User: Here is a nanobody designed against a bacterial Nudix hydrolase domain-containing protein.

Target: MGFHDLYRMSSHAVITNHQQQVLLLKATYANQAWGLPGGGLDVGETIHQALLRECQEELGCTVEIAYLSGVYYHSAVNSHAFIFRCYLPEQAQIKLSDEHSAYEWFNLDELTDVQQKRVQDCLSFQGMVQSASF

Starting design: QVQLVESGGGMVQPGGSLRLSCAASGFTRDHLAMSWVRRAPGKGPEWVSDILLINGRIWYADSVKGRFTISRDNAKNTLYLQMNSLKPEDTALYYCARITVGIDPGAAHWGQGTQVTVSS

A model of the two together, with the target as the first chain:
Amino acid sequence: MGFHDLYRMSSHAVITNHQQQVLLLKATYANQAWGLPGGGLDVGETIHQALLRECQEELGCTVEIAYLSGVYYHSAVNSHAFIFRCYLPEQAQIKLSDEHSAYEWFNLDELTDVQQKRVQDCLSFQGMVQSASF
Amino acid sequence: QVQLVESGGGMVQPGGSLRLSCAASGFTRDHLAMSWVRRAPGKGPEWVSDILLINGRIWYADSVKGRFTISRDNAKNTLYLQMNSLKPEDTALYYCARITVGIDPGAAHWGQGTQVTVSS
Repeated sequence: MGFHDLYRMSSHAVITNHQQQVLLLKATYANQAWGLPGGGLDVGETIHQALLRECQEELGCTVEIAYLSGVYYHSAVNSHAFIFRCYLPEQAQIKLSDEHSAYEWFNLDELTDVQQKRVQDCLSFQGMVQSASF
Repeated sequence: QVQLVESGGGMVQPGGSLRLSCAASGFTRDHLAMSWVRRAPGKGPEWVSDILLINGRIWYADSVKGRFTISRDNAKNTLYLQMNSLKPEDTALYYCARITVGIDPGAAHWGQGTQVTVSS
């Protein structure tokens, strides 16, 4: 590892409904996984700009960012994921792009351990940005 | 290692029924969803149905609601898709998959697929 090593970066949104269920999107290809709204940074973007761009593309609206809650290193993809607490605008209607076939609200205990950790850190945030390695 | 083997495909007339099976080995209870996905000729993969292993919660794509039923037999580690009222547009190669609900390495595992052909 040296100064020339590179890392990927991504930004993701934790959005909940009134029942504190979290919004996930179902990918239309690749692994068909349910995942948080968001994606990788383009060159020259801040982590906030990437979050807003990805959510606009994927949800059809501009989300409101409340705070960054954690930064997580995912060794399998050599990526730092930035997790933000976000809200949909009033009266927003989710309008999926072709990249996703469905959206759904999940209870926290329905998520994998990794996603539970990231979402729980976000929802219980008290001012200290969390970090972990996976 | 998770291995998934689909079976039960075949040829059937419109309005007919088939039951697909997916035999799984290496199955773990902390992986959260099993899925049916289909690929019609000349098209990309289309999600059909999911079942969560932790609580049995089920989802269907709108195109199959009311006609298809996903289920599982935990004792046999087998996932099923009962397909009723089949239409020509249901013609596809059907895969089962293990899907994670997360970004990290719960990458999907795919079987080889079983062909369903609905023709009049």

How does it sit?

Expert: All structures here are predicted, and the binding verdicts are computed from them, not measured. Numbering runs sequentially along each chain, without an antibody scheme.

The binder's CDR2 meets a charged patch formed by target Lys26, Glu104 and Glu110, while CDR3 lies against target Trp34, Phe106, Leu111 and Thr112. Each mutant is made from, and compared with, the best design so far: the incumbent.

User: Does Asp50Glu improve binding over the incumbent?

Expert: No, predicted binding declines. Asp50 in CDR2 forms a salt bridge with target Lys26 and a hydrogen bond to target Trp34. Glutamate keeps the charge but adds a carbon, and the mutant cannot be placed reliably, suggesting that reach matters here.

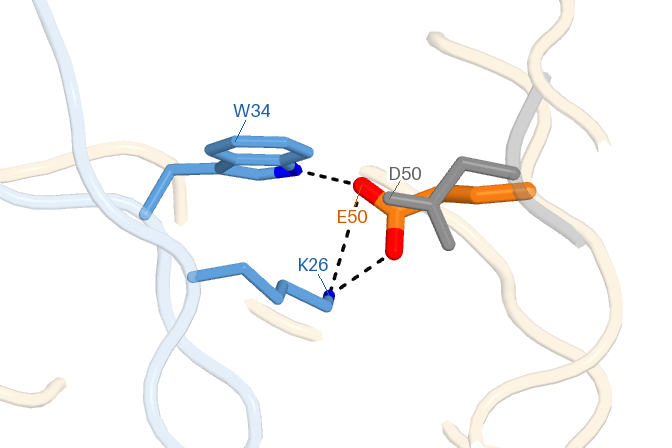
Asp50Glu beside target Lys26 and Trp34, with the old side chain gray, the new one orange and target residues blue. Here and below, any dashes link polar atoms that lie close in one sampled model; a bond that most other predictions lack is treated as absent in the text.

User: Would Asn55Asp compromise the binder's hold?

Expert: Yes, it is expected to weaken greatly. Asn55 in CDR2 hydrogen-bonds to target Glu110. Aspartate has a similar shape but cannot donate that bond, and probably repels the glutamate. No dependable binding arrangement emerges.

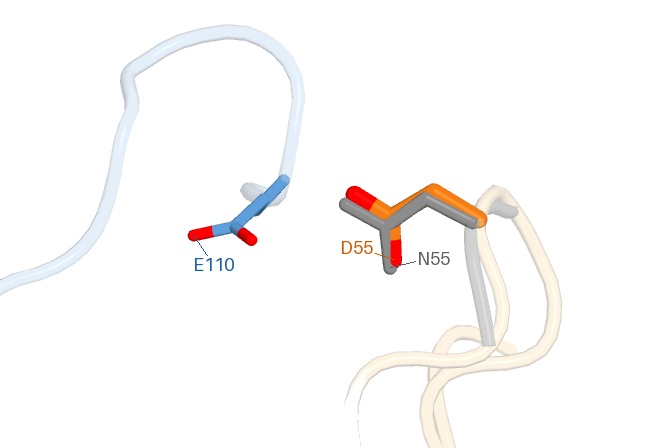
Asn55Asp overlaid on the incumbent's pose near target Glu110.

User: Where does Gly102Thr land relative to the incumbent?

Expert: Below it in predicted binding. Gly102 in CDR3 makes a backbone-to-backbone hydrogen bond with target Trp34. A branched side chain may crowd that close approach or restrict the loop, though the mutant's placement is too uncertain to tell.

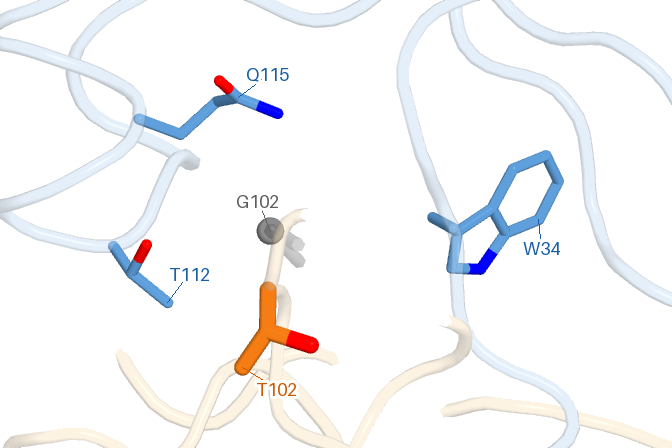
Gly102Thr overlaid on the incumbent's pose, with target Trp34, Thr112 and Gln115.

User: Following Arg57Asp, how does the binder compare?

Expert: It is predicted to bind far worse. Arg57 in CDR2 forms salt bridges with target Glu104 and Glu110 and hydrogen-bonds to the backbone of target Trp105. The mutant finds no convincing fit, plausibly because a short, negative side chain now faces two acids.

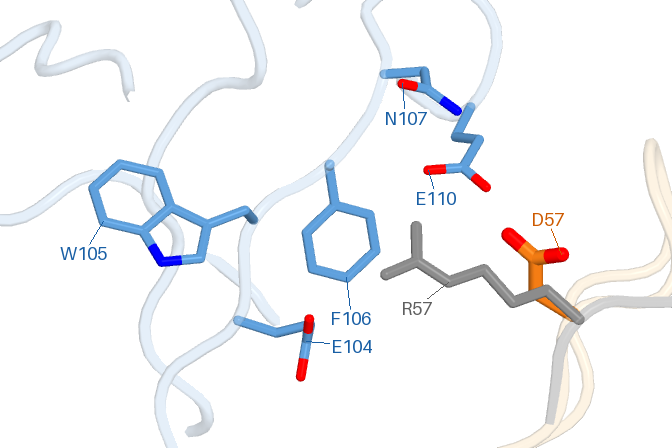
Arg57Asp overlaid on the incumbent's pose near target Glu104, Trp105 and Glu110.

User: How would you describe the impact of Asp50His?

Expert: Negative, according to the prediction. Histidine is bulkier and lacks the negative charge that pairs with target Lys26, and its contacts are unresolved. Taken with Asp50Glu, this suggests the position needs both a negative charge and a short side chain.

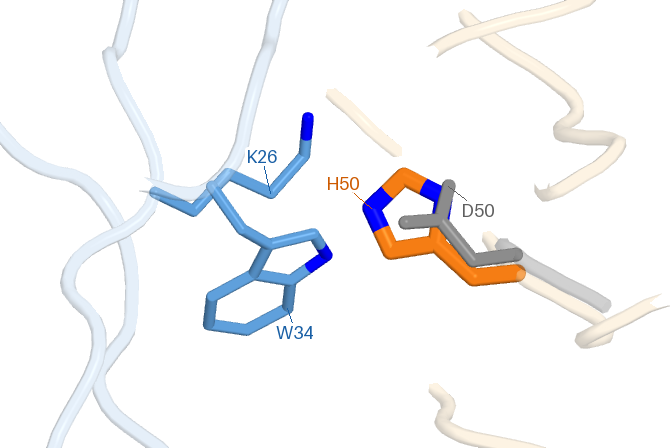
Asp50His with target Lys26 and Trp34.

User: Does Arg57Phe/Ile99Ser/Pro105Leu improve binding?

Expert: No, computed binding falls sharply, leaving no trustworthy pose. Phenylalanine cannot replace Arg57's salt bridges, and serine shrinks a CDR3 side chain that rested against target Gln32. Pro105 has no consistent contact to lose. Removing arginine is a plausible cause, but the three effects cannot be separated.

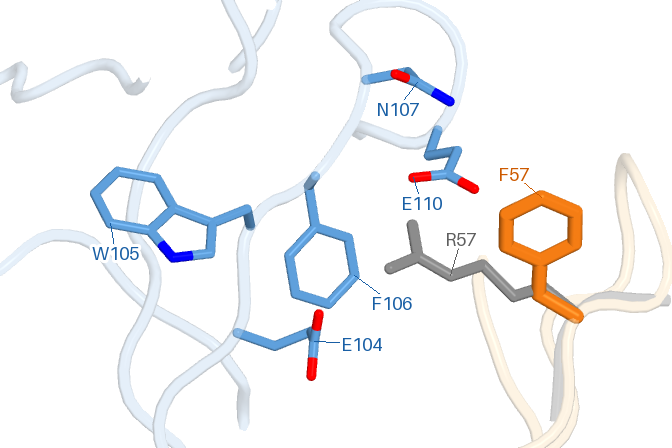
Arg57Phe overlaid on the incumbent's pose near target Glu104, Trp105 and Glu110.

User: Would Asn55Lys loosen the hold?

Expert: Yes, that is the prediction. Lysine might seem a natural partner for target Glu110, yet the mutant has no well-defined placement. With aspartate also disfavored, the inference is that asparagine's short, neutral amide suits this spot. The starting design remains the incumbent.

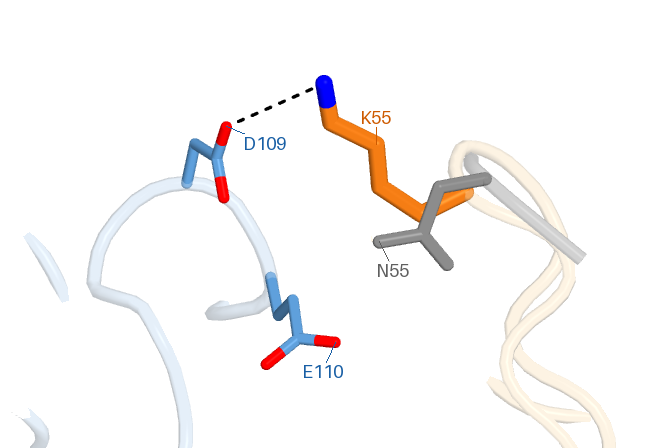
Asn55Lys beside target Asp109 and Glu110.

User: Where does Pro105Tyr land?

Expert: Far above the incumbent in predicted binding, so it is carried forward. Where proline made no lasting contact, tyrosine hydrogen-bonds to target His74 and packs against both it and Val77. Binder Thr100 also gains a backbone hydrogen bond with target Trp34. The large, polar-tipped ring reaches additional surface, and removing proline may help CDR3 settle.

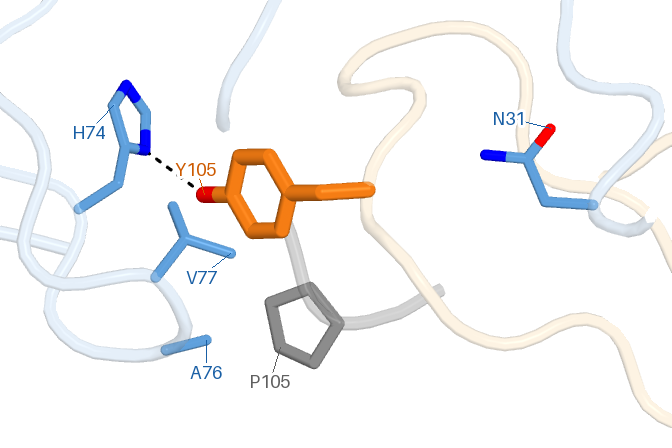
Pro105Tyr near target Asn31, His74 and Val77, with the old binder overlaid on the new pose.

User: Following Arg29Asp, how does the binder compare?

Expert: It is expected to bind comparably, so Arg29 stays. This CDR1 arginine only grazes target Asp113, and aspartate has no regular partner. Elsewhere, binder His31 gains packing against target Thr112, and binder Asp104 a hydrogen bond to target Tyr29, without net benefit. Position 29 appears peripheral.

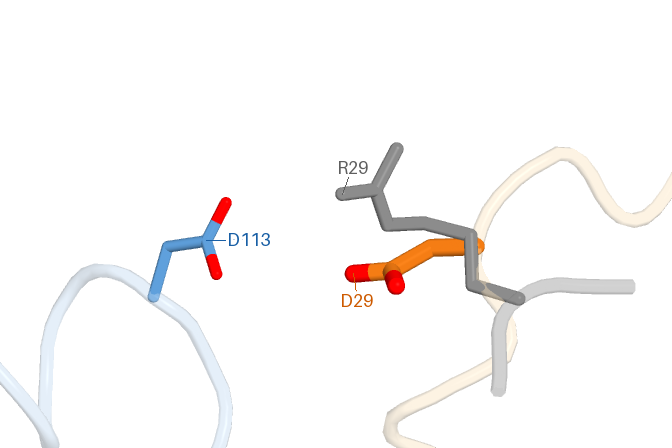
Arg29Asp with target Asp113.

User: What is the impact of Arg29Ser/Arg57Tyr/Gly102Asn?

Expert: Strongly negative in the prediction, with no reliable complex. Arg29 contributes little contact, but tyrosine removes the charge facing target Glu104 and Glu110, and asparagine adds bulk where the backbone meets target Trp34. Earlier single mutants make positions 57 and 102 the likelier causes, though neither is isolated here.

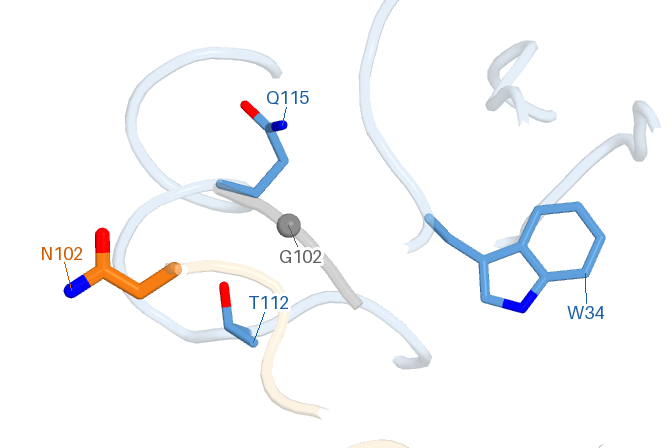
Gly102Asn overlaid on the incumbent's pose, with target Trp34, Thr112 and Gln115.

User: Does His31Lys improve binding?

Expert: No, modelled binding is on a par, and His31 stays. In the incumbent, this CDR1 histidine has no stable partner. Lysine lies against target Thr112, forms a salt bridge with Asp113 and hydrogen-bonds to Gln116. Meanwhile, binder Tyr105 loses its hydrogen bond to target His74, which may offset those gains.

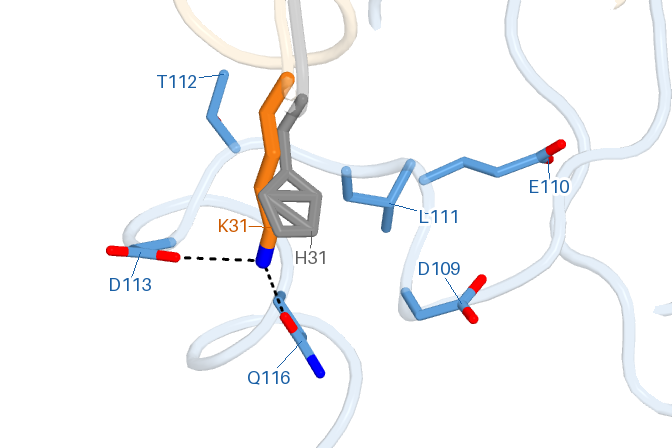
His31Lys near target Thr112, Asp113 and Gln116.

User: Would Asp50Lys/Leu52Val/Tyr105His compromise the hold?

Expert: Yes, a severe loss is predicted, and the binder's position becomes uncertain. Lysine puts a positive charge opposite target Lys26, valine shortens a side chain resting on target Glu110, and histidine offers a smaller ring to target His74 and Val77. Any of these could contribute.

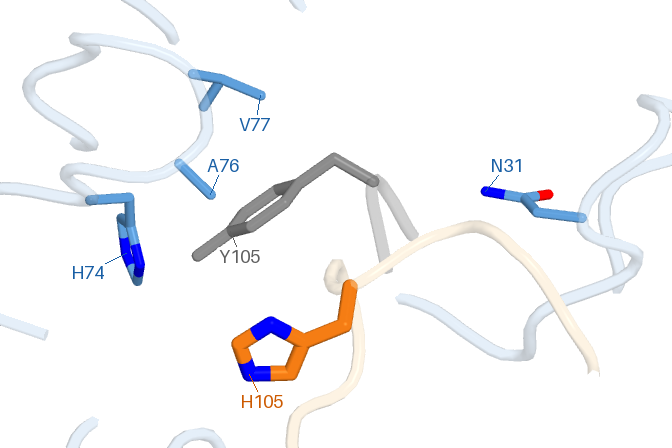
Tyr105His overlaid on the incumbent's pose near target Asn31, His74 and Val77.

User: Where does His31Trp/Leu52Asn/Gly106Ser land?

Expert: Far below the incumbent in computed binding. Tryptophan adds bulk at a previously unengaged position, asparagine replaces the nonpolar leucine against target Glu110, and serine adds a side chain where glycine skims target Asn31. Without a credible pose, the contacts cannot show which matters.

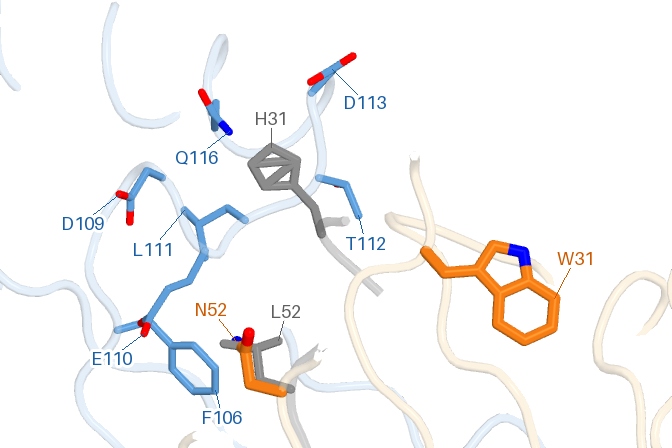
Leu52Asn and His31Trp overlaid on the incumbent's pose near target Phe106, Glu110 and Thr112.

User: Following Leu32Tyr/Thr100Glu/Ile103Gly, how does the binder compare?

Expert: It is predicted to bind better, and all three mutations are kept. Tyr32 packs against target Thr112, as leucine did. Glu100 trades threonine's backbone bond with target Trp34 for packing against target Thr112 and a hydrogen bond to Gln115. Gly103 gives up isoleucine's contact with target Val114 and bonds backbone-to-backbone with Trp34.

Binder His31 also gains packing and backbone hydrogen bonds with target Thr112, while binder Trp47, Ile99 and Val101 lose packing against target Ala102, Gln32 and Trp34, respectively. The loops seem to resettle, and no single mutation can take the credit.

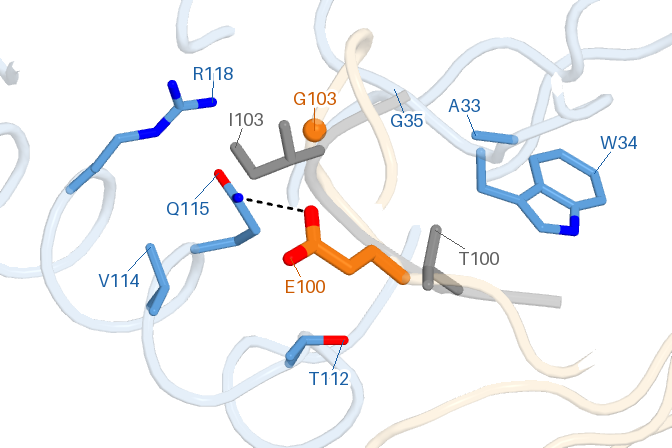
Ile103Gly and Thr100Glu with target Trp34, Thr112, Val114 and Gln115.

User: How would you describe the impact of Ile54Glu?

Expert: Strongly negative, by prediction, so Ile54 stays. This CDR2 isoleucine lightly brushes target Asp109 and Glu110, whereas glutamate brushes only Asp109. Binder His31 loses its hydrogen bonds to target Thr112 and Asp113 and engages Leu111, while binder Trp47 regains contact with target Ala102. Repulsion from the acidic patch may shift the binder.

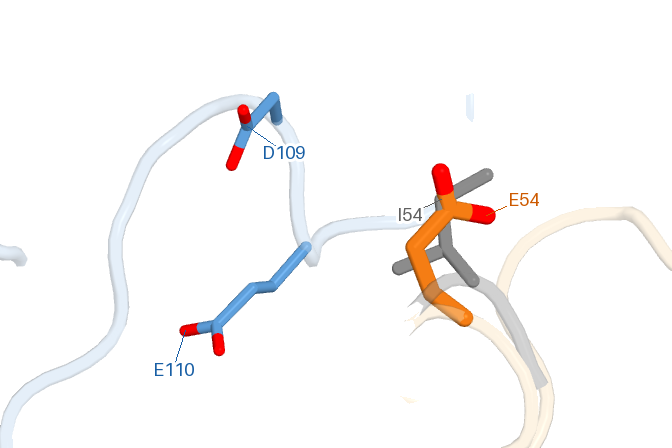
Ile54Glu beside target Asp109 and Glu110.

User: Which design is best overall?

Expert: The one carrying Leu32Tyr/Thr100Glu/Ile103Gly/Pro105Tyr: QVQLVESGGGMVQPGGSLRLSCAASGFTRDHYAMSWVRRAPGKGPEWVSDILLINGRIWYADSVKGRFTISRDNAKNTLYLQMNSLKPEDTALYYCARIEVGGDYGAAHWGQGTQVTVSS

It is predicted to bind far better than the start, with a confidently modelled interface. Here its Tyr105 hydrogen-bonds to target Ser10 and Ser79 and lies against Val77 and Ser79.

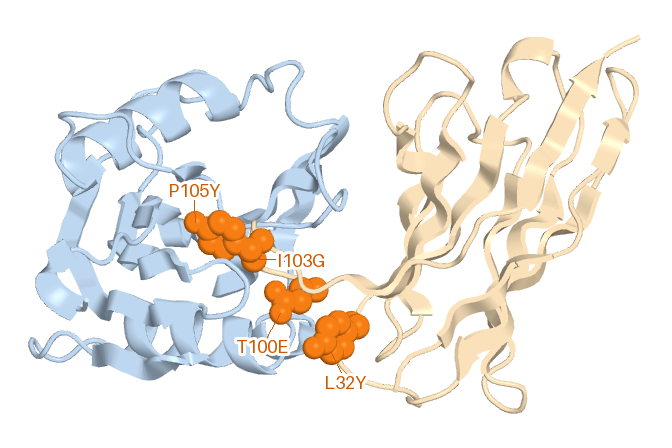
The whole final complex, with the target pale blue, the binder pale orange and side chains that differ from the start as orange spheres.

User: What does this target want from a binder?

Expert: In CDR2, the predictions favor closely matched charge and length: short, acidic Asp50 for target Lys26, neutral Asn55 for target Glu110, and long, positive Arg57 for target Glu104 and Glu110. Binder Leu52 and Trp59 supply packing around target Phe106.

In CDR3, they favor tyrosine at 105, reaching target Val77, and glycine at 102, whose backbone meets target Trp34. Binder Val101 provides nonpolar contact with target Phe106 and Leu111. Binder Tyr32, Glu100 and Gly103 are supported only as a set.

They argue against acids at binder positions 54, 55 and 57, larger residues at 50, and added bulk at 102.